The target is an LTA synthase family protein from Weeksella.

Target sequence: MEAVTLSIPPTPGNSIVKRVDNQNLYTISSVFKDKGYQNLFFYGDDGYFDNMNAFFGVNNFDIYDRGRGSILSDKINTKRYTIKDDEVTFENAWGIADDDIYRKVLKVADEKYSTKQPFFASVMTTSNHKPYTYEAGKIDIPSGSGRQGAVKYADFAIGDFLQKAKQKPWFHNTVFIFIADHCASSAAKDAIDVKNHHIAAFIYNLPSHVNQNVTQEVSQIDIFPTLFSMLNWTYVSQFYGKDVFDKTYQPRSFVGTYIKLGMKKGQDVFILSDQKKGNQYIWNHKDLEEVKINPNFKKSIISNYQTADYLFSNHLLNEK

Starting binder sequence: MSSSDNKIPNIILIFFIPDDSGSSGELKHIVLIGELTEEDVERAIEALGESSESLKRILRYLHD

Computed backbone of the complex, before any changes:
Amino acid sequence: MEAVTLSIPPTPGNSIVKRVDNQNLYTISSVFKDKGYQNLFFYGDDGYFDNMNAFFGVNNFDIYDRGRGSILSDKINTKRYTIKDDEVTFENAWGIADDDIYRKVLKVADEKYSTKQPFFASVMTTSNHKPYTYEAGKIDIPSGSGRQGAVKYADFAIGDFLQKAKQKPWFHNTVFIFIADHCASSAAKDAIDVKNHHIAAFIYNLPSHVNQNVTQEVSQIDIFPTLFSMLNWTYVSQFYGKDVFDKTYQPRSFVGTYIKLGMKKGQDVFILSDQKKGNQYIWNHKDLEEVKINPNFKKSIISNYQTADYLFSNHLLNEK
Amino acid sequence: MSSSDNKIPNIILIFFIPDDSGSSGELKHIVLIGELTEEDVERAIEALGESSESLKRILRYLHD
Repeated sequence: MEAVTLSIPPTPGNSIVKRVDNQNLYTISSVFKDKGYQNLFFYGDDGYFDNMNAFFGVNNFDIYDRGRGSILSDKINTKRYTIKDDEVTFENAWGIADDDIYRKVLKVADEKYSTKQPFFASVMTTSNHKPYTYEAGKIDIPSGSGRQGAVKYADFAIGDFLQKAKQKPWFHNTVFIFIADHCASSAAKDAIDVKNHHIAAFIYNLPSHVNQNVTQEVSQIDIFPTLFSMLNWTYVSQFYGKDVFDKTYQPRSFVGTYIKLGMKKGQDVFILSDQKKGNQYIWNHKDLEEVKINPNFKKSIISNYQTADYLFSNHLLNEK
Repeated sequence: MSSSDNKIPNIILIFFIPDDSGSSGELKHIVLIGELTEEDVERAIEALGESSESLKRILRYLHD
């Protein structure tokens, strides 16, 4: 989520979402705002507990979440809309059901359509959290049986959303972006896992209408710079993400934990463990094999992380 | 200078939870889909390969 929204590589320490002084950043929302869009963030729980309101609500997103009052309220400079009790069919300690969130998205999309207001919606669901509960009768796995039931329920909710969205008058003028997110409830790890996991994104209903598969190595930071280029949008930014179809595009990806930062280019992997210390590896599709450090590759990873950290810390990523 | 024939699209980004695949991995695939014919769906499913089965089902939901 952070990588997609900010279009920067990971930085050392806490995620930018959780940091103090993360307001008024130039993000993908800034590009949408300059194009006349309303930026909307949908979340099934109270966004205070994960700093979501503090981050999105000071970076040009109107908030649609399940706020339960103002006991611990964030300072935001946008609008916050509570998903009301009569809009909820199921709720647990971690939030409302995914299909309740998607129903809210449909309702708000209908409202924006009725006023001819273009919008960007970022939707984050919560159903894949312990105790893995959901409304009975929606799927064939009993509620609370474990993660497999919650994943199947989340898939049901997406299917239900898409079935309903396809019948809307705004559907054919809406670009859908689906990004696999590996469970927001995962604890921070101190080791980088480079194993080949199937993270994919797909972009449906682009005006350019060319069916295409991008099989070169890309990063989540590239998704929106690529989309903006395909929309023929011009903008000025400090995004690290690039249009993957640009002739100068250099395939790379970034990985990180709280402690370690990594960069991958093809089979070459560099893992930075301390400020300017690290090791280089070859990924053989099974394991990492340590190899001699290439000084240019080492410089490249240090440059990316030092510049991103410097820009944030000195308020140089801020909107003017 | 926008025209009514060049509609400004809404953008909906969904972070979804995959089946069984994946930890913090790299982005492997971006699949761009315009019009959905049966042939295009089959090619897109092949292109997803070992990607999340959830993405393949989402593609089917969009086609059907």

Every structure and outcome here is computed, and none has been confirmed by experiment.

Does Glu26Leu + Ile33Thr give stronger binding than the baseline, the best design so far?

Prediction: No, binding is about the same. In a binder loop, Leu26 rests against target His197, Ser253 and Lys264, which glutamate only grazed. In the second strand, Ile33 lay against target Phe202 and Tyr204. Threonine gives up that packing and its backbone hydrogen bonds to Ile203 and Asn205, meeting His209 and Val210 and bonding to Asn211 instead. Gains and losses may cancel, and the starting design stays the baseline.

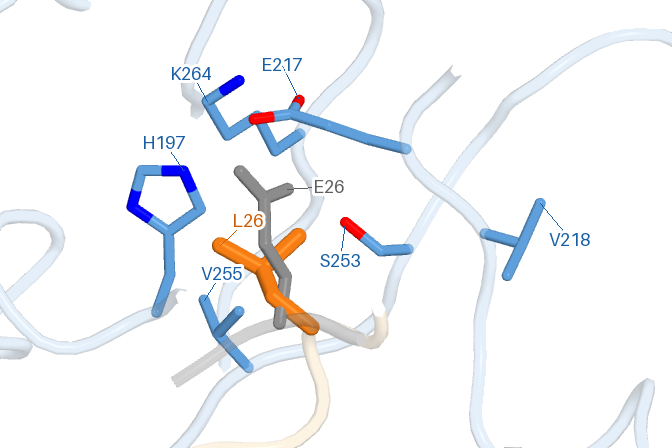
Glu26Leu beside target His197, Ser253 and Lys264, with the old side chain gray, the new one orange and target residues blue. These views use one predicted model apiece and draw its polar contacts as dashes; the description keeps to bonds found in a majority of the models.

Would Val31Phe + Ile33Phe be preferred over the baseline for engaging the target?

Prediction: Yes, it binds better. Both second-strand positions keep their backbone bonds and their contact with target Phe202. Phe31 also reaches target Asn213, while Phe33 adds packing against Asn211 and a backbone bond to Leu206. Larger rings plausibly cover this partly aromatic surface more fully, though neither can be credited alone. This mutant becomes the baseline.

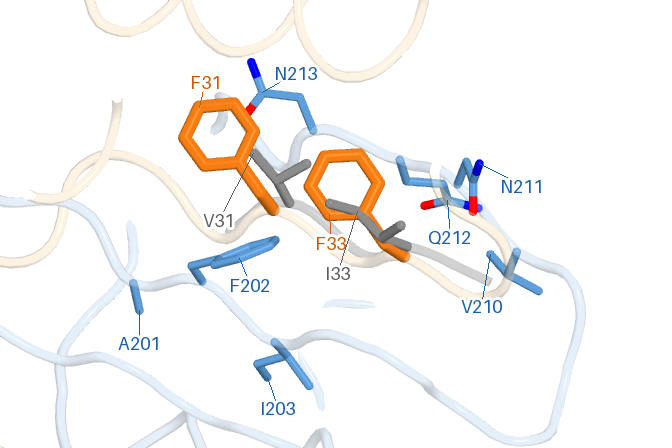
Val31Phe and Ile33Phe with target Phe202, Asn211 and Asn213.

What does Ser21Leu + Ile58Met do to affinity?

Prediction: It lowers it. Binder loop position 21 has no lasting target contact with either side chain. In the second helix, Met58 meets the same target residues as isoleucine: Ile158, Phe178 and Phe202. These contacts do not explain the loss, and the baseline stands.

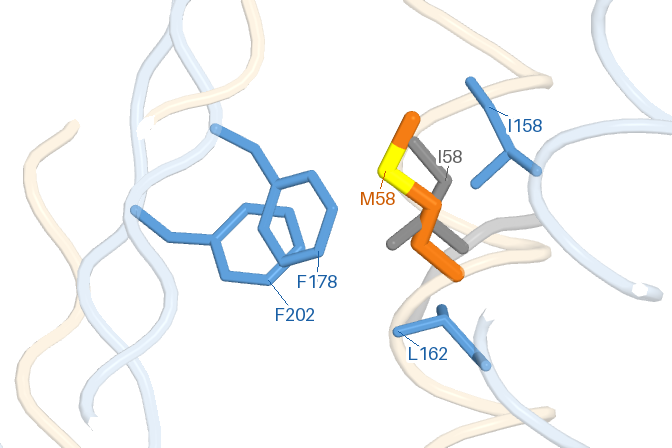
Ile58Met among target Ile158, Phe178 and Phe202.

Does Phe16Arg + Ile58Glu strengthen binding?

Prediction: No, binding weakens. Phe16, in the binder's first strand, packed against target Phe178, Ile179 and Ala180 and made backbone bonds to Ile179 and Asp181. Arginine trades these for a salt bridge to Asp155. Glu58 places a charge among the hydrophobic target residues that surrounded isoleucine. Either substitution could be costly, and neither is kept.

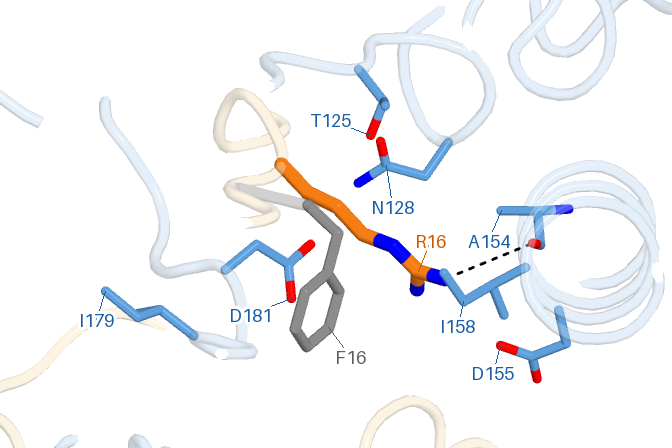
Phe16Arg near target Asp155, Ile179 and Asp181.

Would Phe31Arg + Leu36Ser engage the target better than the baseline?

Prediction: No, the baseline binds better. Arg31 retains the backbone bonds and contacts of phenylalanine but brings a charge alongside target Phe202. In the loop after the second strand, Leu36 packed against target Tyr204, which the small serine hardly reaches. Binder Phe33 and Asp40 also lose their packing on target Asn211. Reduced hydrophobic coverage is a plausible cause.

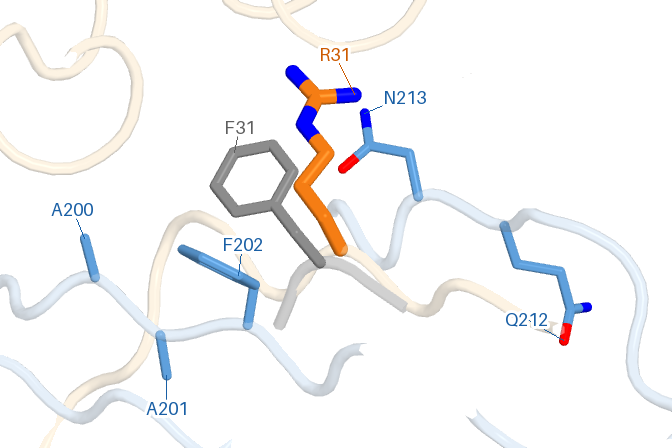
Phe31Arg beside target Phe202 and Asn213.

How does Gly34Ala + Asp40Glu affect affinity?

Prediction: Affinity falls. Ala34, just past the second strand, keeps glycine's backbone bond to target Asn211 and adds contact with His209 and Val210. Glu40, in the first helix, bonds to Asn211 as aspartate did. No lost contact accounts for the result, although the loop may need glycine's backbone freedom. The baseline is unchanged.

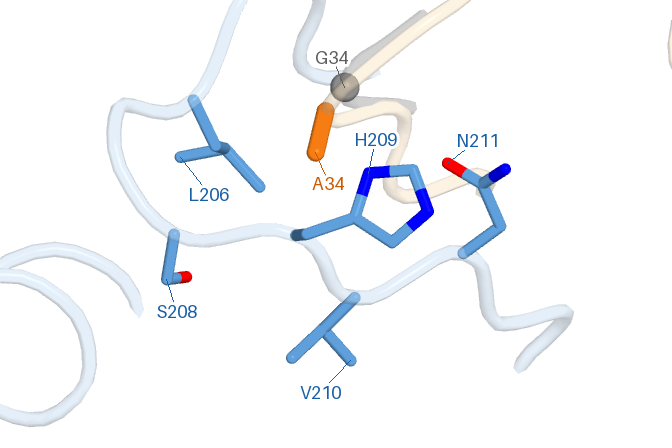
Gly34Ala near target His209, Val210 and Asn211.

Does Ile30Phe bring about stronger binding?

Prediction: Yes, binding strengthens. Ile30, in the second strand, touched target Ile203, Val214 and Val218. Phenylalanine keeps these contacts and the backbone bond to Val214, and extends to Ala201, Ile223 and Thr226. This lone substitution suggests a hydrophobic pocket that isoleucine left partly empty. Phe30 joins the baseline.

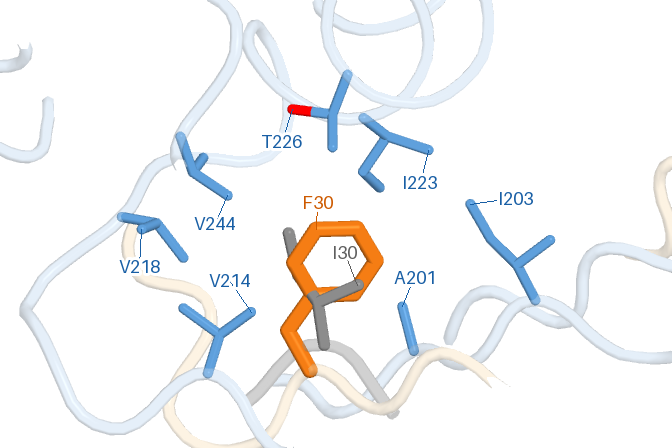
Ile30Phe among target Ala201, Ile203, Val214, Val218, Ile223 and Thr226.

Would Glu26Ser be preferred over the baseline?

Prediction: No, the two bind about equally. In the current baseline, binder Glu26 forms a salt bridge with target Lys264 and touches His198 and Ser253, but it also lies against the like-charged Glu217. Serine retains only the backbone bond to Ile199. Losing an attraction together with a repulsion may leave little net change. Glu26 stays.

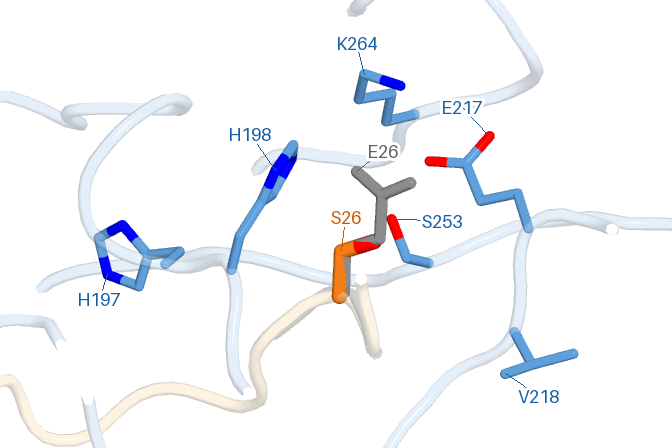
Glu26Ser near target His198, Glu217, Ser253 and Lys264.

What does Leu48Tyr do to affinity?

Prediction: It leaves it essentially unchanged. Leu48, in the first helix, only brushes target Ala200, whereas tyrosine hydrogen-bonds to the backbone of Ala201. Meanwhile binder His29 loses its own backbone bond to Ala201 and its contact with Ala200, and binder Phe30 loses contact with target Val218. The new bond seems to replace an existing one, and Leu48 is retained.

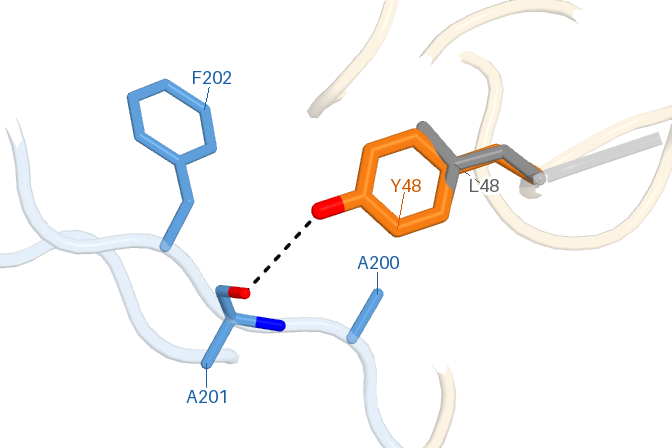
Leu48Tyr beside target Ala200, Ala201 and Phe202.

Does Gly34Met + Ile58Leu bind more strongly than the baseline?

Prediction: No, it binds more weakly. Met34 touches target Ser208 and His209 and still bonds to Asn211, but loses glycine's backbone bond to Asn205. Leu58 holds target Phe178 and Phe202 while losing isoleucine's contact with Ile158 and Leu162. A disturbed loop, a poorer helix fit or both could be responsible. Neither substitution is carried forward.

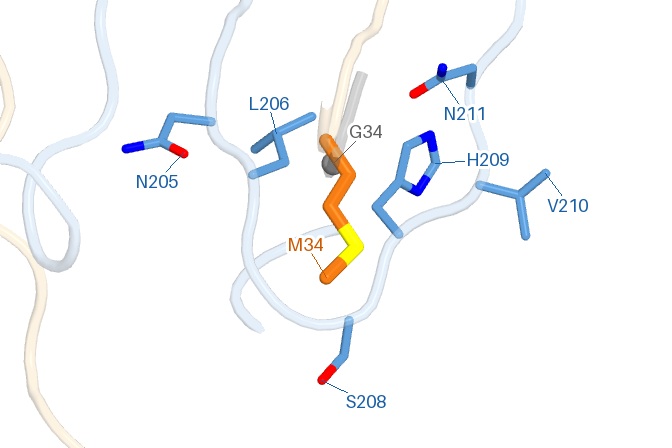
Gly34Met near target Asn205, Ser208, His209 and Asn211.

Would Pro18Ser + Gly22Ser be favored over the baseline?

Prediction: Yes, it binds better. Both lie in the loop between the binder's strands. Ser18 touches target Asp181 as proline did, and Ser22 has no stable contact where glycine skimmed His182 and Cys183, so local contacts do not explain the gain. Farther away, binder Pro9 gains target Leu231 and binder Ile11 gains target Phe119, while binder Ile8 loses its packing. The altered loop may let the first strand settle differently. This mutant becomes the baseline.

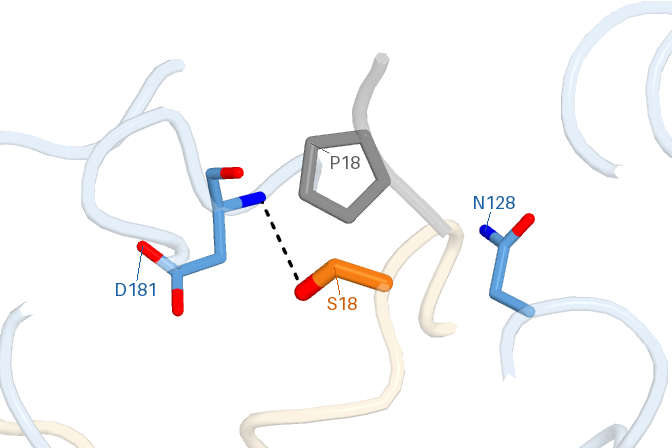
Pro18Ser near target Asn128 and Asp181, with the old binder laid onto the new pose.

What effect does Ile12Ala + Tyr61Ile have on affinity?

Prediction: It reduces it. Ile12, in the first strand, packed against target Phe32, Tyr37, Phe120 and Val175. Alanine touches Phe176 instead, and its backbone partners switch from Phe119 and Ala121 to Val175 and Ile177, suggesting that the strand slips. In the second helix, Ile61 keeps tyrosine's contacts with target Gly159, Leu162 and Lys166 and adds Gln163. Position 12 is the likelier cause, though it is not tested alone. The baseline holds.

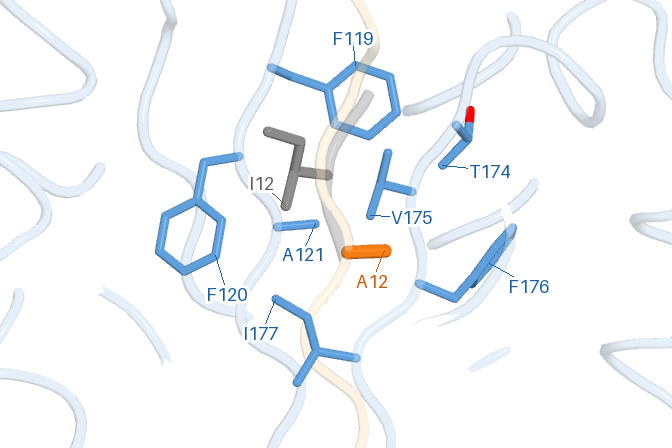
Ile12Ala among target Phe119, Phe120, Val175, Phe176 and Ile177.

Does Ile58Lys + His63Ser produce stronger binding?

Prediction: No, binding weakens greatly. Lys58 gains a salt bridge to target Asp155 but occupies isoleucine's place among Ile158, Phe178 and Phe202. Near the end of the same helix, position 63 has only glancing contact with target Lys166 as either histidine or serine. The salt bridge probably cannot repay the cost of a charge in this hydrophobic patch. The mutant is set aside.

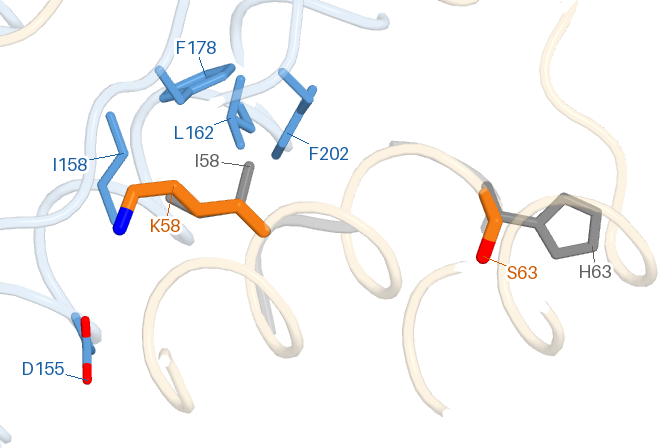
Ile58Lys and His63Ser, shown with target Asp155, Ile158, Phe178 and Phe202.

Would Leu27Phe + His29Trp engage the target better?

Prediction: No, the baseline binds far better. Leu27, in the loop before the second strand, nestled among target Ile199, Ala200, Val218, Ser219 and Ile223, with a backbone bond to Val218. Phenylalanine loses this seat and merely grazes His198 and Ile199. Within the strand, Trp29 keeps histidine's contacts with target Ala200 and Ala201 but loses the backbone bond to Ile199. The added bulk may push this segment out of place.

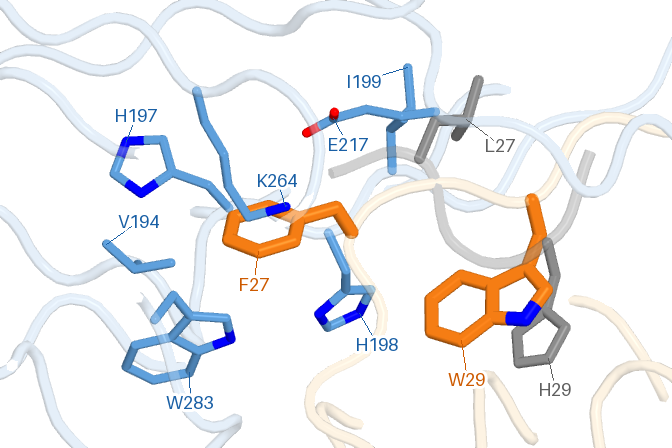
Leu27Phe and His29Trp near target His197, His198 and Ile199, with the old binder laid onto the new pose.

The best design carries Pro18Ser + Gly22Ser + Ile30Phe + Val31Phe + Ile33Phe. It is predicted to bind far better than the starting design, through a confidently modelled interface.

Final binder sequence: MSSSDNKIPNIILIFFISDDSSSSGELKHFFLFGELTEEDVERAIEALGESSESLKRILRYLHD

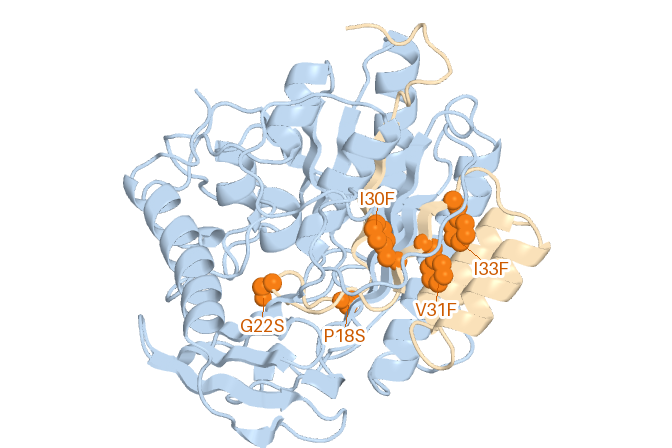
The whole final complex, with the target pale blue, the binder pale orange and side chains that differ from the start as orange spheres.

The predictions favor a binder that pairs its backbone with the target's strands and fills the neighboring surfaces with hydrophobic side chains. Binder positions 11 to 16 run between target segments 119 to 123 and 175 to 179, with Ile12 packed against target Phe32, Tyr37 and Phe120. The second strand follows target 199 to 205. There, phenylalanine is favored at binder position 30, facing target Ile203 and Ile223, and jointly at 31 and 33, over target Phe202. Binder Leu27 and Gly34 flank this strand and appear best left alone, while position 26 tolerates varied side chains. Serines at 18 and 22 help as a pair, perhaps indirectly.

In the second helix, the predictions favor keeping Ile58 against target Ile158, Phe178 and Phe202. Every mutant that replaces it fares worse, although each also carries another substitution. They argue against placing charges on hydrophobic surfaces, even to gain a salt bridge with target Asp155, and against shrinking packed side chains or adding bulk that disrupts backbone pairing.